Point mutations in a minibinder against a YdhG-like protein

The target was a YdhG-like domain-containing protein from Bacteroidota.

Target sequence: MAKNKTQETDKSVYQFLDEFVDDEAKREDSKILINLMSDVSGYDAKMWGPSIVGFGSYHYVYESGREGDAPIIAFSPRKAAFSLYVFRGNKEESTLLPRLGKFKMEKGCIYVKKVADIDLNILSEILRNTIRLTLEQYPPRTDII

Starting minibinder, 63 residues: MKKKLSTKEQIKAIERIDELRSSLKEAGLSDEEISKIIGKELAKLEGRVDFLPLFFRQYFPFN

Modelled complex:
């Protein structure tokens, strides 16, 4: 089976939502998140693995020597909630998170049951901070082509 | 097990991890204990789930 060299396509995001997100409200919330994250980041939505919808990319190298590619911001519509990959653990987030709304904090993401539970203006500010900090730490290569 | 799981199977595997984590939290385990258990379960999926390290980041954000 031929493997796509790129790890994301636009076609697979909408196919993923139709096939694997049965709940209509969760599908509509997914589309709201796609529009918001695309607008804020300027990137098209792409699939990362089986269920992560990501925007942009960067290459990381951890102290352990582990390296790879990751989306700058992303979400995953899980069975119980949306997993939002939207912060990098900086202090600006500590002033925004209390204003975000109803969510559960994890170490690498937040869980949100539905988009109506959160303030999308606050989420947009969090996303902009994360994009800025990610690109500062992992700057895009200078395009000389 | 060298064969990569289908997309549906990968989604179900991640859902089982989500459910396990929730159960461990309700049982009162510490974050450290949960991380060890979840890490072992995620490791069993190596080579079988696309972009598995992104799912590790959910539980181990700064590896």
């Amino acid at each position: 089976m031929a493997k796509n060299k790129t790890q994301e396509t636009d076609k697979s995001v909408y196919q993923f939502l139709d096939e694997f997100v049965d709940d209509e409200a969760k599908r509509e919330d997914s589309k709201i998140l796609i529009n918001l994250m695309s607008d804020v980041s300027g990137y098209d939505a792409k699939m990362w693995g089986p269920s992560i919808v990501g925007f942009g990319s960067y290459h990381y190298v951890y102290e352990s020597g582990r390296e790879g590619d990751a989306p700058i911001i992303a979400f995953s519509p899980r069975k119980a909630a949306f997993s939002l990959y939207v912060f990098r653990g900086n202090k600006e987030e500590s002033t925004l998170l209390p204003r975000l709304g109803k969510f559960k904090m994890e170490k690498g993401c937040i869980y949100v049951k539905k988009v109506a539970d959160i303030d999308l203006n606050i989420l947009s500010e969090i996303l902009r901070n994360t994009i800025r900090l990610t690109l500062e730490q992992y700057p895009p290569r200078t395009d000389i082509i | 097990m060298k064969k990569k799981l289908s997309t549906k199977e990968q989604i179900k595997a991640i859902e089982r991890i989500d459910e396990l984590r929730s159960s461990l939290k309700e049982a009162g385990l510490s974050d450290e204990e949960i991380s060890k258990i979840i890490g072992k379960e995620l490791a069993k999926l190596e080579g079988r789930v696309d972009f598995l390290p992104l799912f590790f980041r959910q539980y181990f954000p700064f590896n």

The site on the target combined strands, loops and a little helix. Phe20, Trp48, Pro50 and Ile52 offered nonpolar surface, Arg78, Lys79, Glu106 and Lys107 supplied charges, and Tyr85 and Tyr111 could either pack or form hydrogen bonds. The starting binder met this site with its first helix and a loop near its C terminus.

All structures and changes in binding were computed, not measured in the laboratory. Each candidate carried one new binder mutation and was compared with the reference, the best design up to that point.

1. With p.Phe51Asn in place, predicted binding fell. Phe51, in the binder's loop, had rested against target Trp48, whereas asparagine only grazed target Trp48 and Gly49. A small polar amide was probably a poor substitute for a ring beside the broad tryptophan surface. The starting design remained the reference.

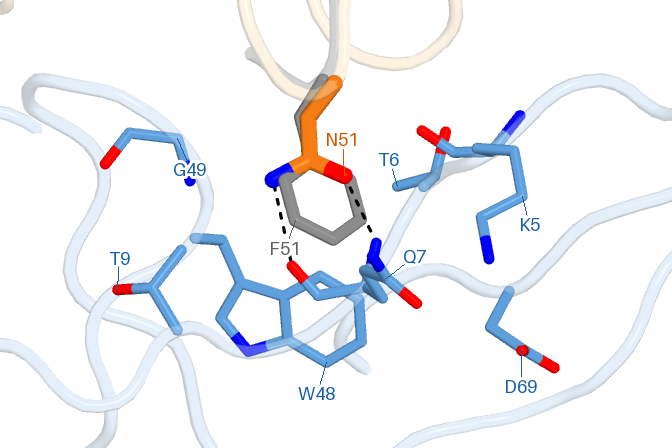
Mutation p.Phe51Asn, with the old side chain in gray, the new one in orange, and target residues including Trp48 and Gly49 in blue. Dashes in these pictures mark polar contacts in a single prediction; the description keeps to bonds found in a majority of the models.

2. When p.Asp18Asn was made, the binder was predicted to bind far worse. Asp18, in the first helix, had formed a salt bridge with target Arg78. The candidate could not be placed reliably on the target, so its contacts were unknown. Because asparagine keeps roughly the shape of aspartate without its charge, the charge appeared to be what mattered.

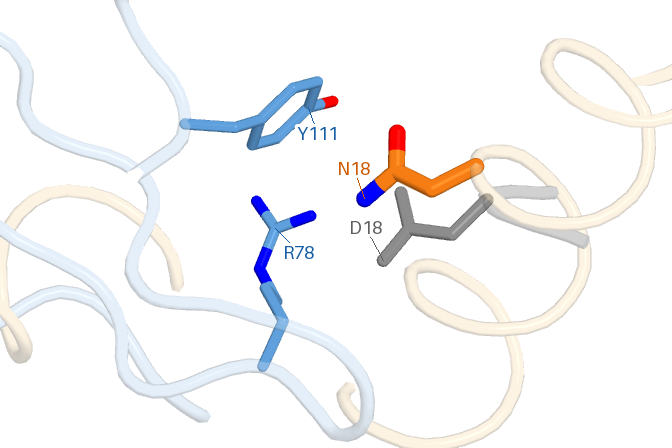
Mutation p.Asp18Asn, overlaid on the reference pose beside target Arg78 and Tyr111.

3. When the binder underwent p.Phe55Tyr, its complex was expected to form more readily. Loop residue Phe55 had lain against target Pro50, Ile52 and Arg78. Tyrosine packed against target Pro50, Ser51 and Ile52 and hydrogen-bonded to the backbone of target Trp48, Ser51 and Ile52, while its own backbone bonded to target Arg78 and Tyr85. The added hydroxyl seemingly satisfied polar groups that a bare ring could not. This candidate became the reference.

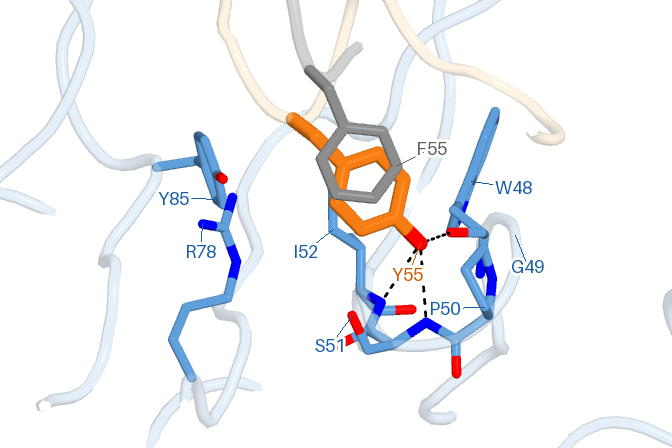
Mutation p.Phe55Tyr with target Trp48 through Ile52, Arg78 and Tyr85.

4. The modeled complex suggested that p.Pro53Trp loosened binding relative to the reference. Pro53, in the binder's loop, had made no consistent contact, while tryptophan reached target Tyr60 and Ala70. Binder Phe51, Leu54 and Tyr55 also gained contacts, but Tyr55 lost its hydrogen bond to the backbone of target Trp48. Proline may have held the loop in a shape worth more than the extra packing, and it was retained.

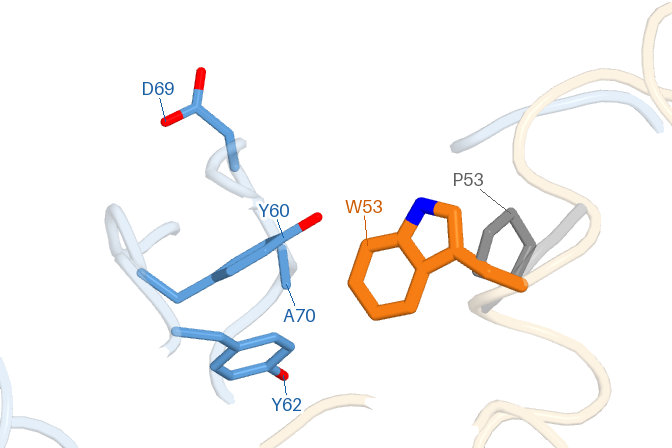
Mutation p.Pro53Trp near target Tyr60, Tyr62, Asp69 and Ala70.

5. The takeaway for p.Arg57Tyr was that predicted binding deteriorated. In the reference, loop residue Arg57 leaned on target Tyr85. Tyrosine gave up that contact and merely brushed target Lys107 and Cys109. Its rigid ring apparently could not settle where the flexible arginine had lain.

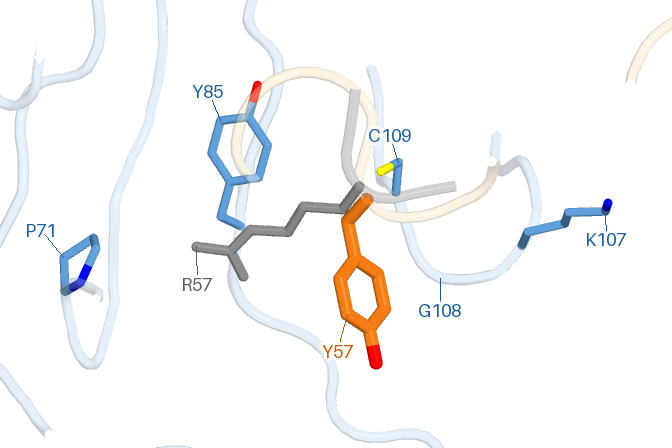
Mutation p.Arg57Tyr beside target Tyr85, Lys107 and Cys109.

6. Under p.Asp18Glu, computed binding was worse. The salt bridge to target Arg78 survived, and binder Glu46 gained another with target Arg66. However, target Arg78 lost both its packing with binder Ile14 and its hydrogen bond to the backbone of binder Tyr55. The extra methylene probably displaced this shared partner. Taken with the asparagine result, this suggested that position 18 needed both a negative charge and a short reach.

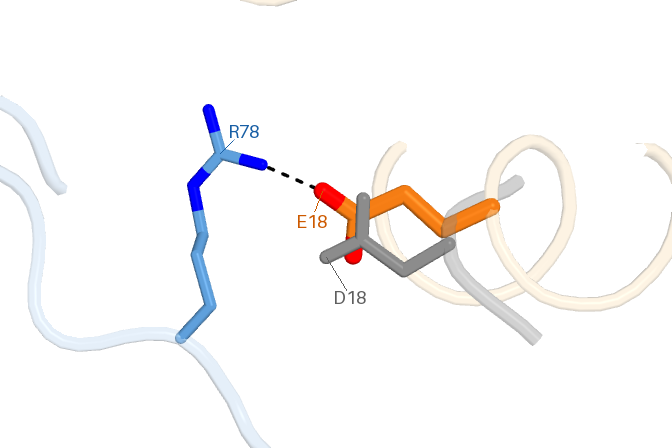
Mutation p.Asp18Glu beside target Arg78.

7. With p.Thr7Asp in place, modeled binding fell. Thr7, in the binder's first helix, had packed against target Phe20 and Pro50, but aspartate kept only a glancing contact with the proline. Threonine has a methyl group to offer such a nonpolar patch, whereas a carboxylate likely preferred to stay in water.

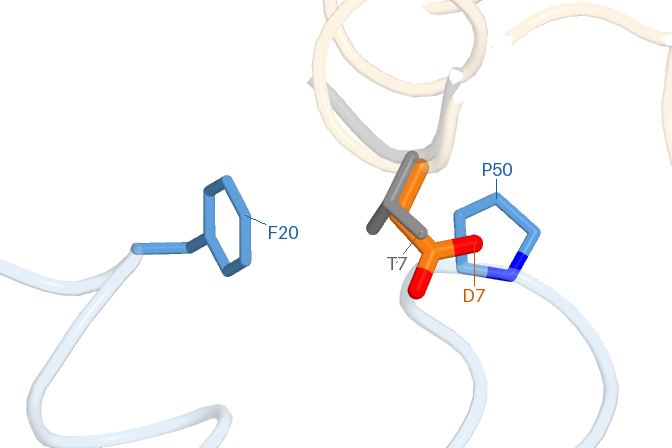
Mutation p.Thr7Asp near target Phe20 and Pro50.

8. When p.Ile11Met was made, the binder was expected to bind worse. Ile11, a helical turn beyond binder Thr7, had also contacted target Phe20 and Pro50. Methionine kept both and added target Phe16, so the contacts did not explain the decline. One possibility was the cost of ordering a more flexible side chain.

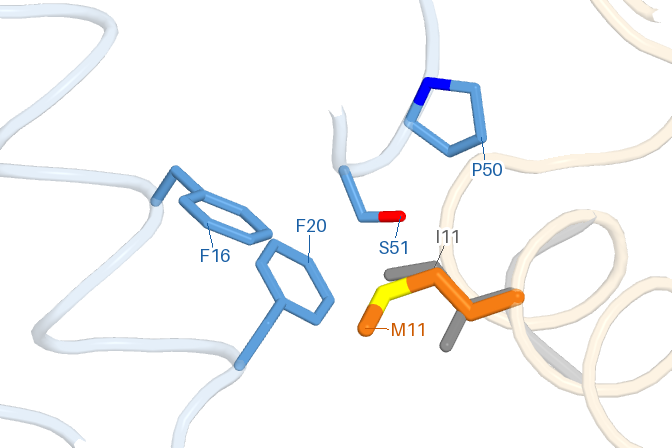
Mutation p.Ile11Met with target Phe16, Phe20, Pro50 and Ser51.

9. When the binder underwent p.Gln58Tyr, its complex was predicted to form less readily. In the reference, loop residue Gln58 lay against target Lys107, but tyrosine met target Ile52 and Tyr85 instead. Binder Val49, Phe51 and Leu54 gained packing, while binder Ile14 lost target Arg78. Binder Tyr55 also lost its bond to the backbone of target Trp48 and its packing with target Ser51. The new ring seemed to find room at the expense of more useful interactions.

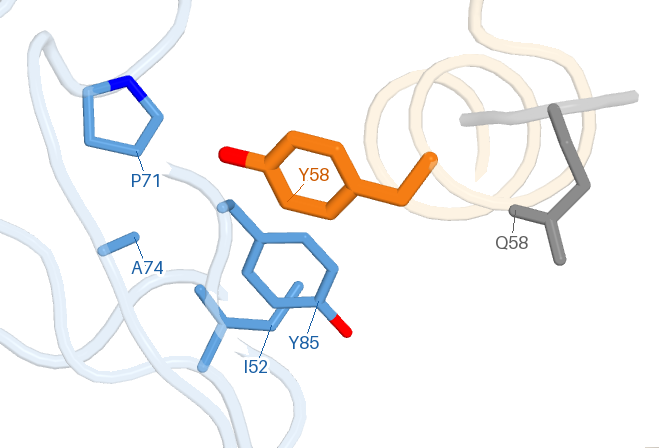
Mutation p.Gln58Tyr near target Ile52, Pro71, Ala74 and Tyr85, with the old binder overlaid on the new pose.

10. The modeling suggested that p.Tyr55Asn greatly loosened binding relative to the reference. Binder Tyr55 had combined packing with hydrogen bonds around target Pro50, and with asparagine no dependable complex emerged. An amide can form hydrogen bonds, but this one was probably too short to reach the same backbone groups and too small to replace the ring.

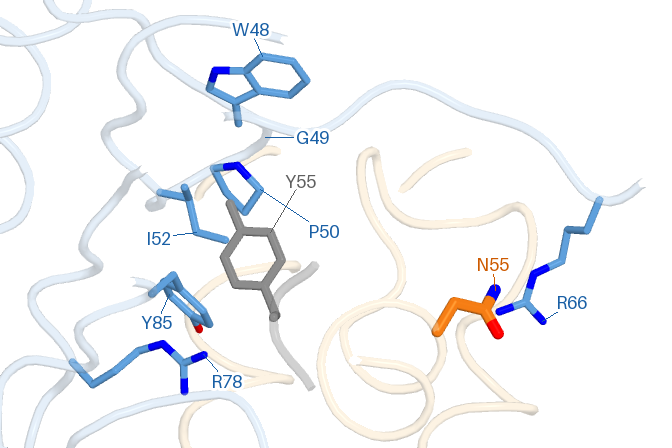
Mutation p.Tyr55Asn, overlaid on the reference pose among target Trp48, Pro50, Ile52, Arg78 and Tyr85.

11. The takeaway for p.Tyr55His was that predicted binding deteriorated sharply. The binder's placement was again uncertain, leaving no contacts to compare with those of tyrosine. Histidine is aromatic, but smaller and more polar. The residues tried at position 55 together suggested that a benzene ring supplied the basic fit and that the hydroxyl at its tip improved it.

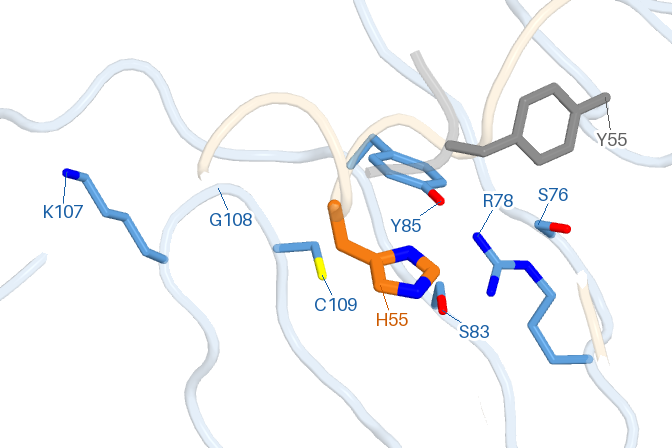
Mutation p.Tyr55His, overlaid on the reference pose near target Ser76, Arg78, Tyr85 and Cys109.

12. Under p.Glu19Trp, computed binding was far worse. In the reference, Glu19 of the first helix formed a salt bridge with target Lys79. The tryptophan candidate had no trustworthy bound arrangement. Loss of the charge pair, the bulk of the indole ring, or both could have been responsible.

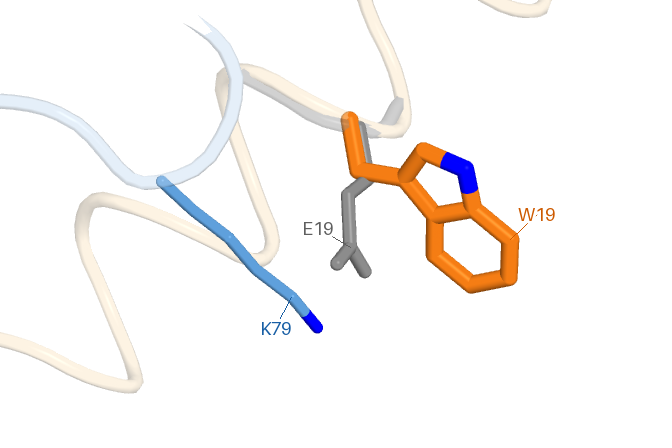
Mutation p.Glu19Trp, overlaid on the reference pose beside target Lys79.

13. With p.Arg57Pro in place, predicted binding rose. Proline preserved the contact that arginine had made with target Tyr85 and added target Cys109. Its compact ring may have fitted where tyrosine had not, while also stiffening the binder's loop. It removed a positive charge as well, one that had lain near target Arg88 in the starting design. The new reference carried p.Phe55Tyr and p.Arg57Pro.

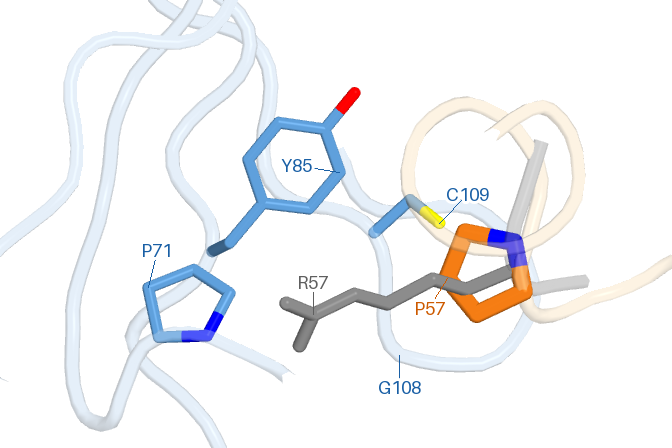
Mutation p.Arg57Pro with target Pro71, Tyr85, Gly108 and Cys109.

14. When p.Pro53Trp was made in this new reference, the binder was predicted to bind worse. Binder Pro53 had only skimmed target Arg66, and tryptophan again reached target Tyr60 and Ala70. Binder Ile11, Phe51 and Leu54 gained contacts, but Leu54 parted from target Trp48 and Ala70. Binder Tyr55 once more lost its bond to the backbone of target Trp48, strengthening the inference that this mutation disturbed the seating of the loop.

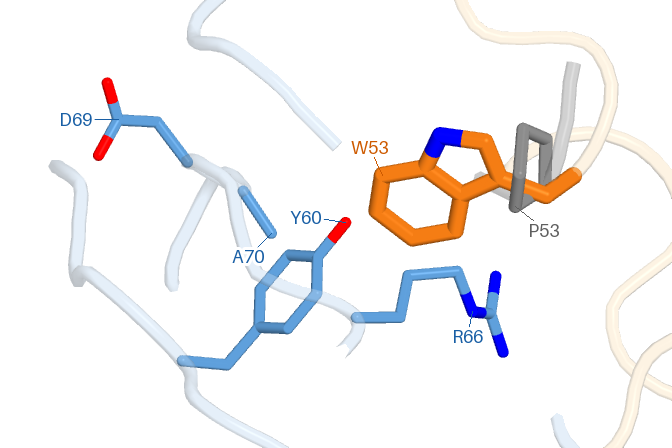
Mutation p.Pro53Trp near target Tyr60, Arg66, Asp69 and Ala70.

15. When the binder underwent p.Ile11Lys, its complex was expected to form far less readily. Lysine kept the contact with target Phe20 but lost target Pro50, and binder Thr7 came away from target Phe20. Placing a charge against this nonpolar patch was probably costly, consistent with the milder decline for uncharged methionine.

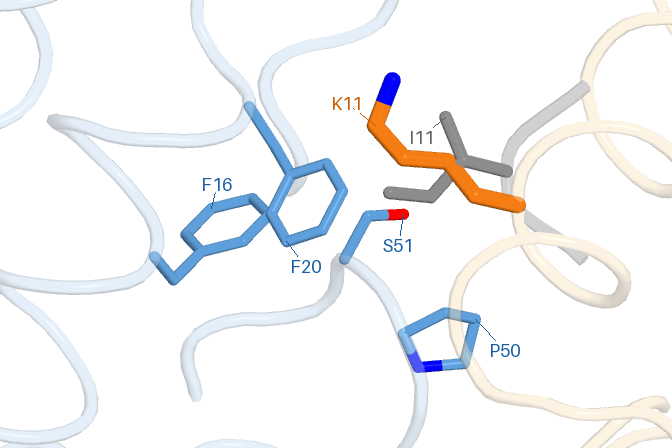
Mutation p.Ile11Lys with target Phe16, Phe20, Pro50 and Ser51.

16. The modeled complex suggested that p.Glu15Asp tightened binding relative to the reference. Glu15, in the binder's first helix, had rested against target Lys79. Aspartate kept that contact and added a hydrogen bond to the lysine's backbone. With the charge unchanged, the shorter side chain apparently positioned its carboxylate better. This mutation joined the other two in the reference.

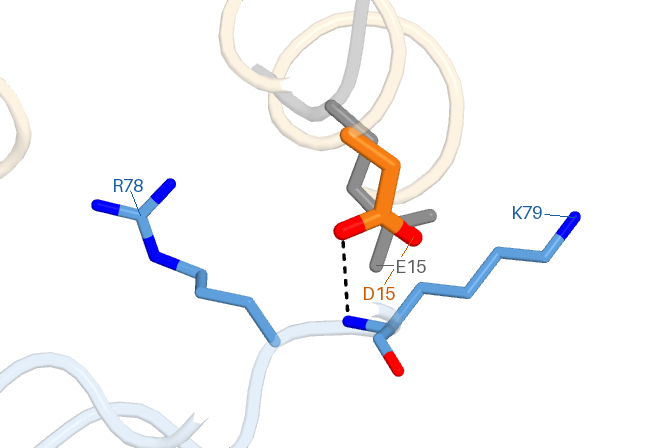
Mutation p.Glu15Asp beside target Arg78 and Lys79.

17. The takeaway for p.Gln10Gly was that computed binding deteriorated greatly. Gln10, in the binder's first helix, had packed against target Pro50, while glycine made no lasting contact. Binder Ser35, Phe51 and Tyr55 gained interactions, but the first helix lost those of Thr7 with target Phe20 and of Asp15 with the backbone of target Lys79, along with the salt bridge from Arg21 to target Glu106. Glycine tends to destabilize helices, which could explain why the effects spread so far. The mutation was not kept.

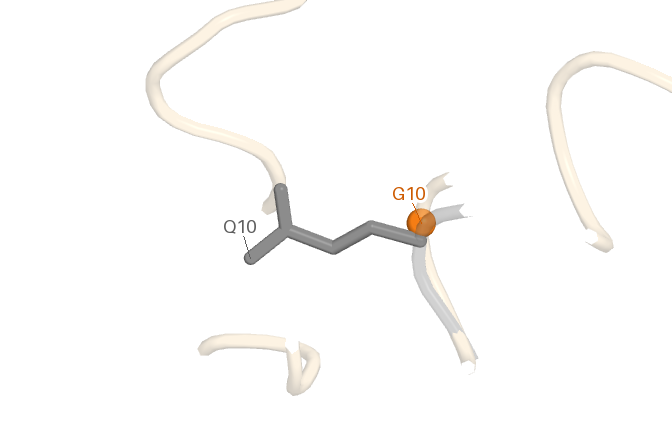
Mutation p.Gln10Gly, with the old binder overlaid on the new pose and no target residue near enough to be drawn.

The best design combined p.Glu15Asp, p.Phe55Tyr and p.Arg57Pro. It was predicted to bind far better than the starting design, and its interface was modeled with confidence.

Final sequence: MKKKLSTKEQIKAIDRIDELRSSLKEAGLSDEEISKIIGKELAKLEGRVDFLPLYFPQYFPFN

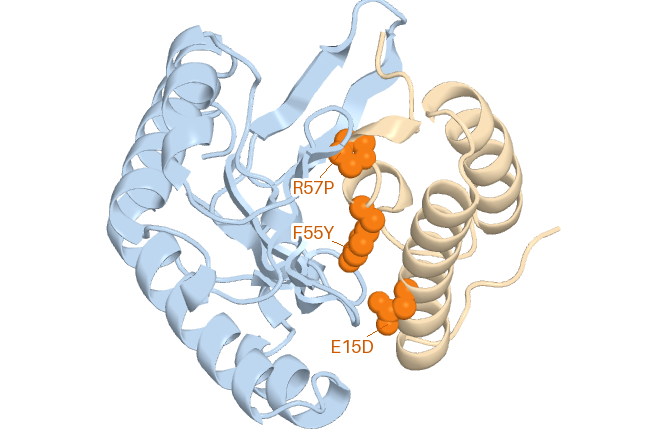
The whole final complex, with the target in pale blue, the binder in pale orange, and binder Asp15, Tyr55 and Pro57 as orange spheres.

For this target, the predictions favored a binder helix that presented two kinds of chemistry. Its early turns called for uncharged side chains, Thr7, Gln10 and Ile11, over the patch formed by target Phe20 and Pro50. Farther along it called for complementary charges: short aspartates at 15 and 18 for target Lys79 and Arg78, respectively, and Glu19 for target Lys79. Binder Arg21 paired with target Glu106, although that position was never varied.

In the binder's loop, the predictions favored Phe51 against target Trp48, a compact Pro57 against target Tyr85 and Cys109, and especially Tyr55, which both packed around target Pro50 and hydrogen-bonded to the neighboring backbone. They disfavored charges at binder positions 7 and 11, glycine at 10, loss of the acids at 18 and 19, and smaller polar residues at 51 and 55. They also disfavored large aromatics at 53 and 58, where added contacts came with the loss of existing ones at binder Tyr55.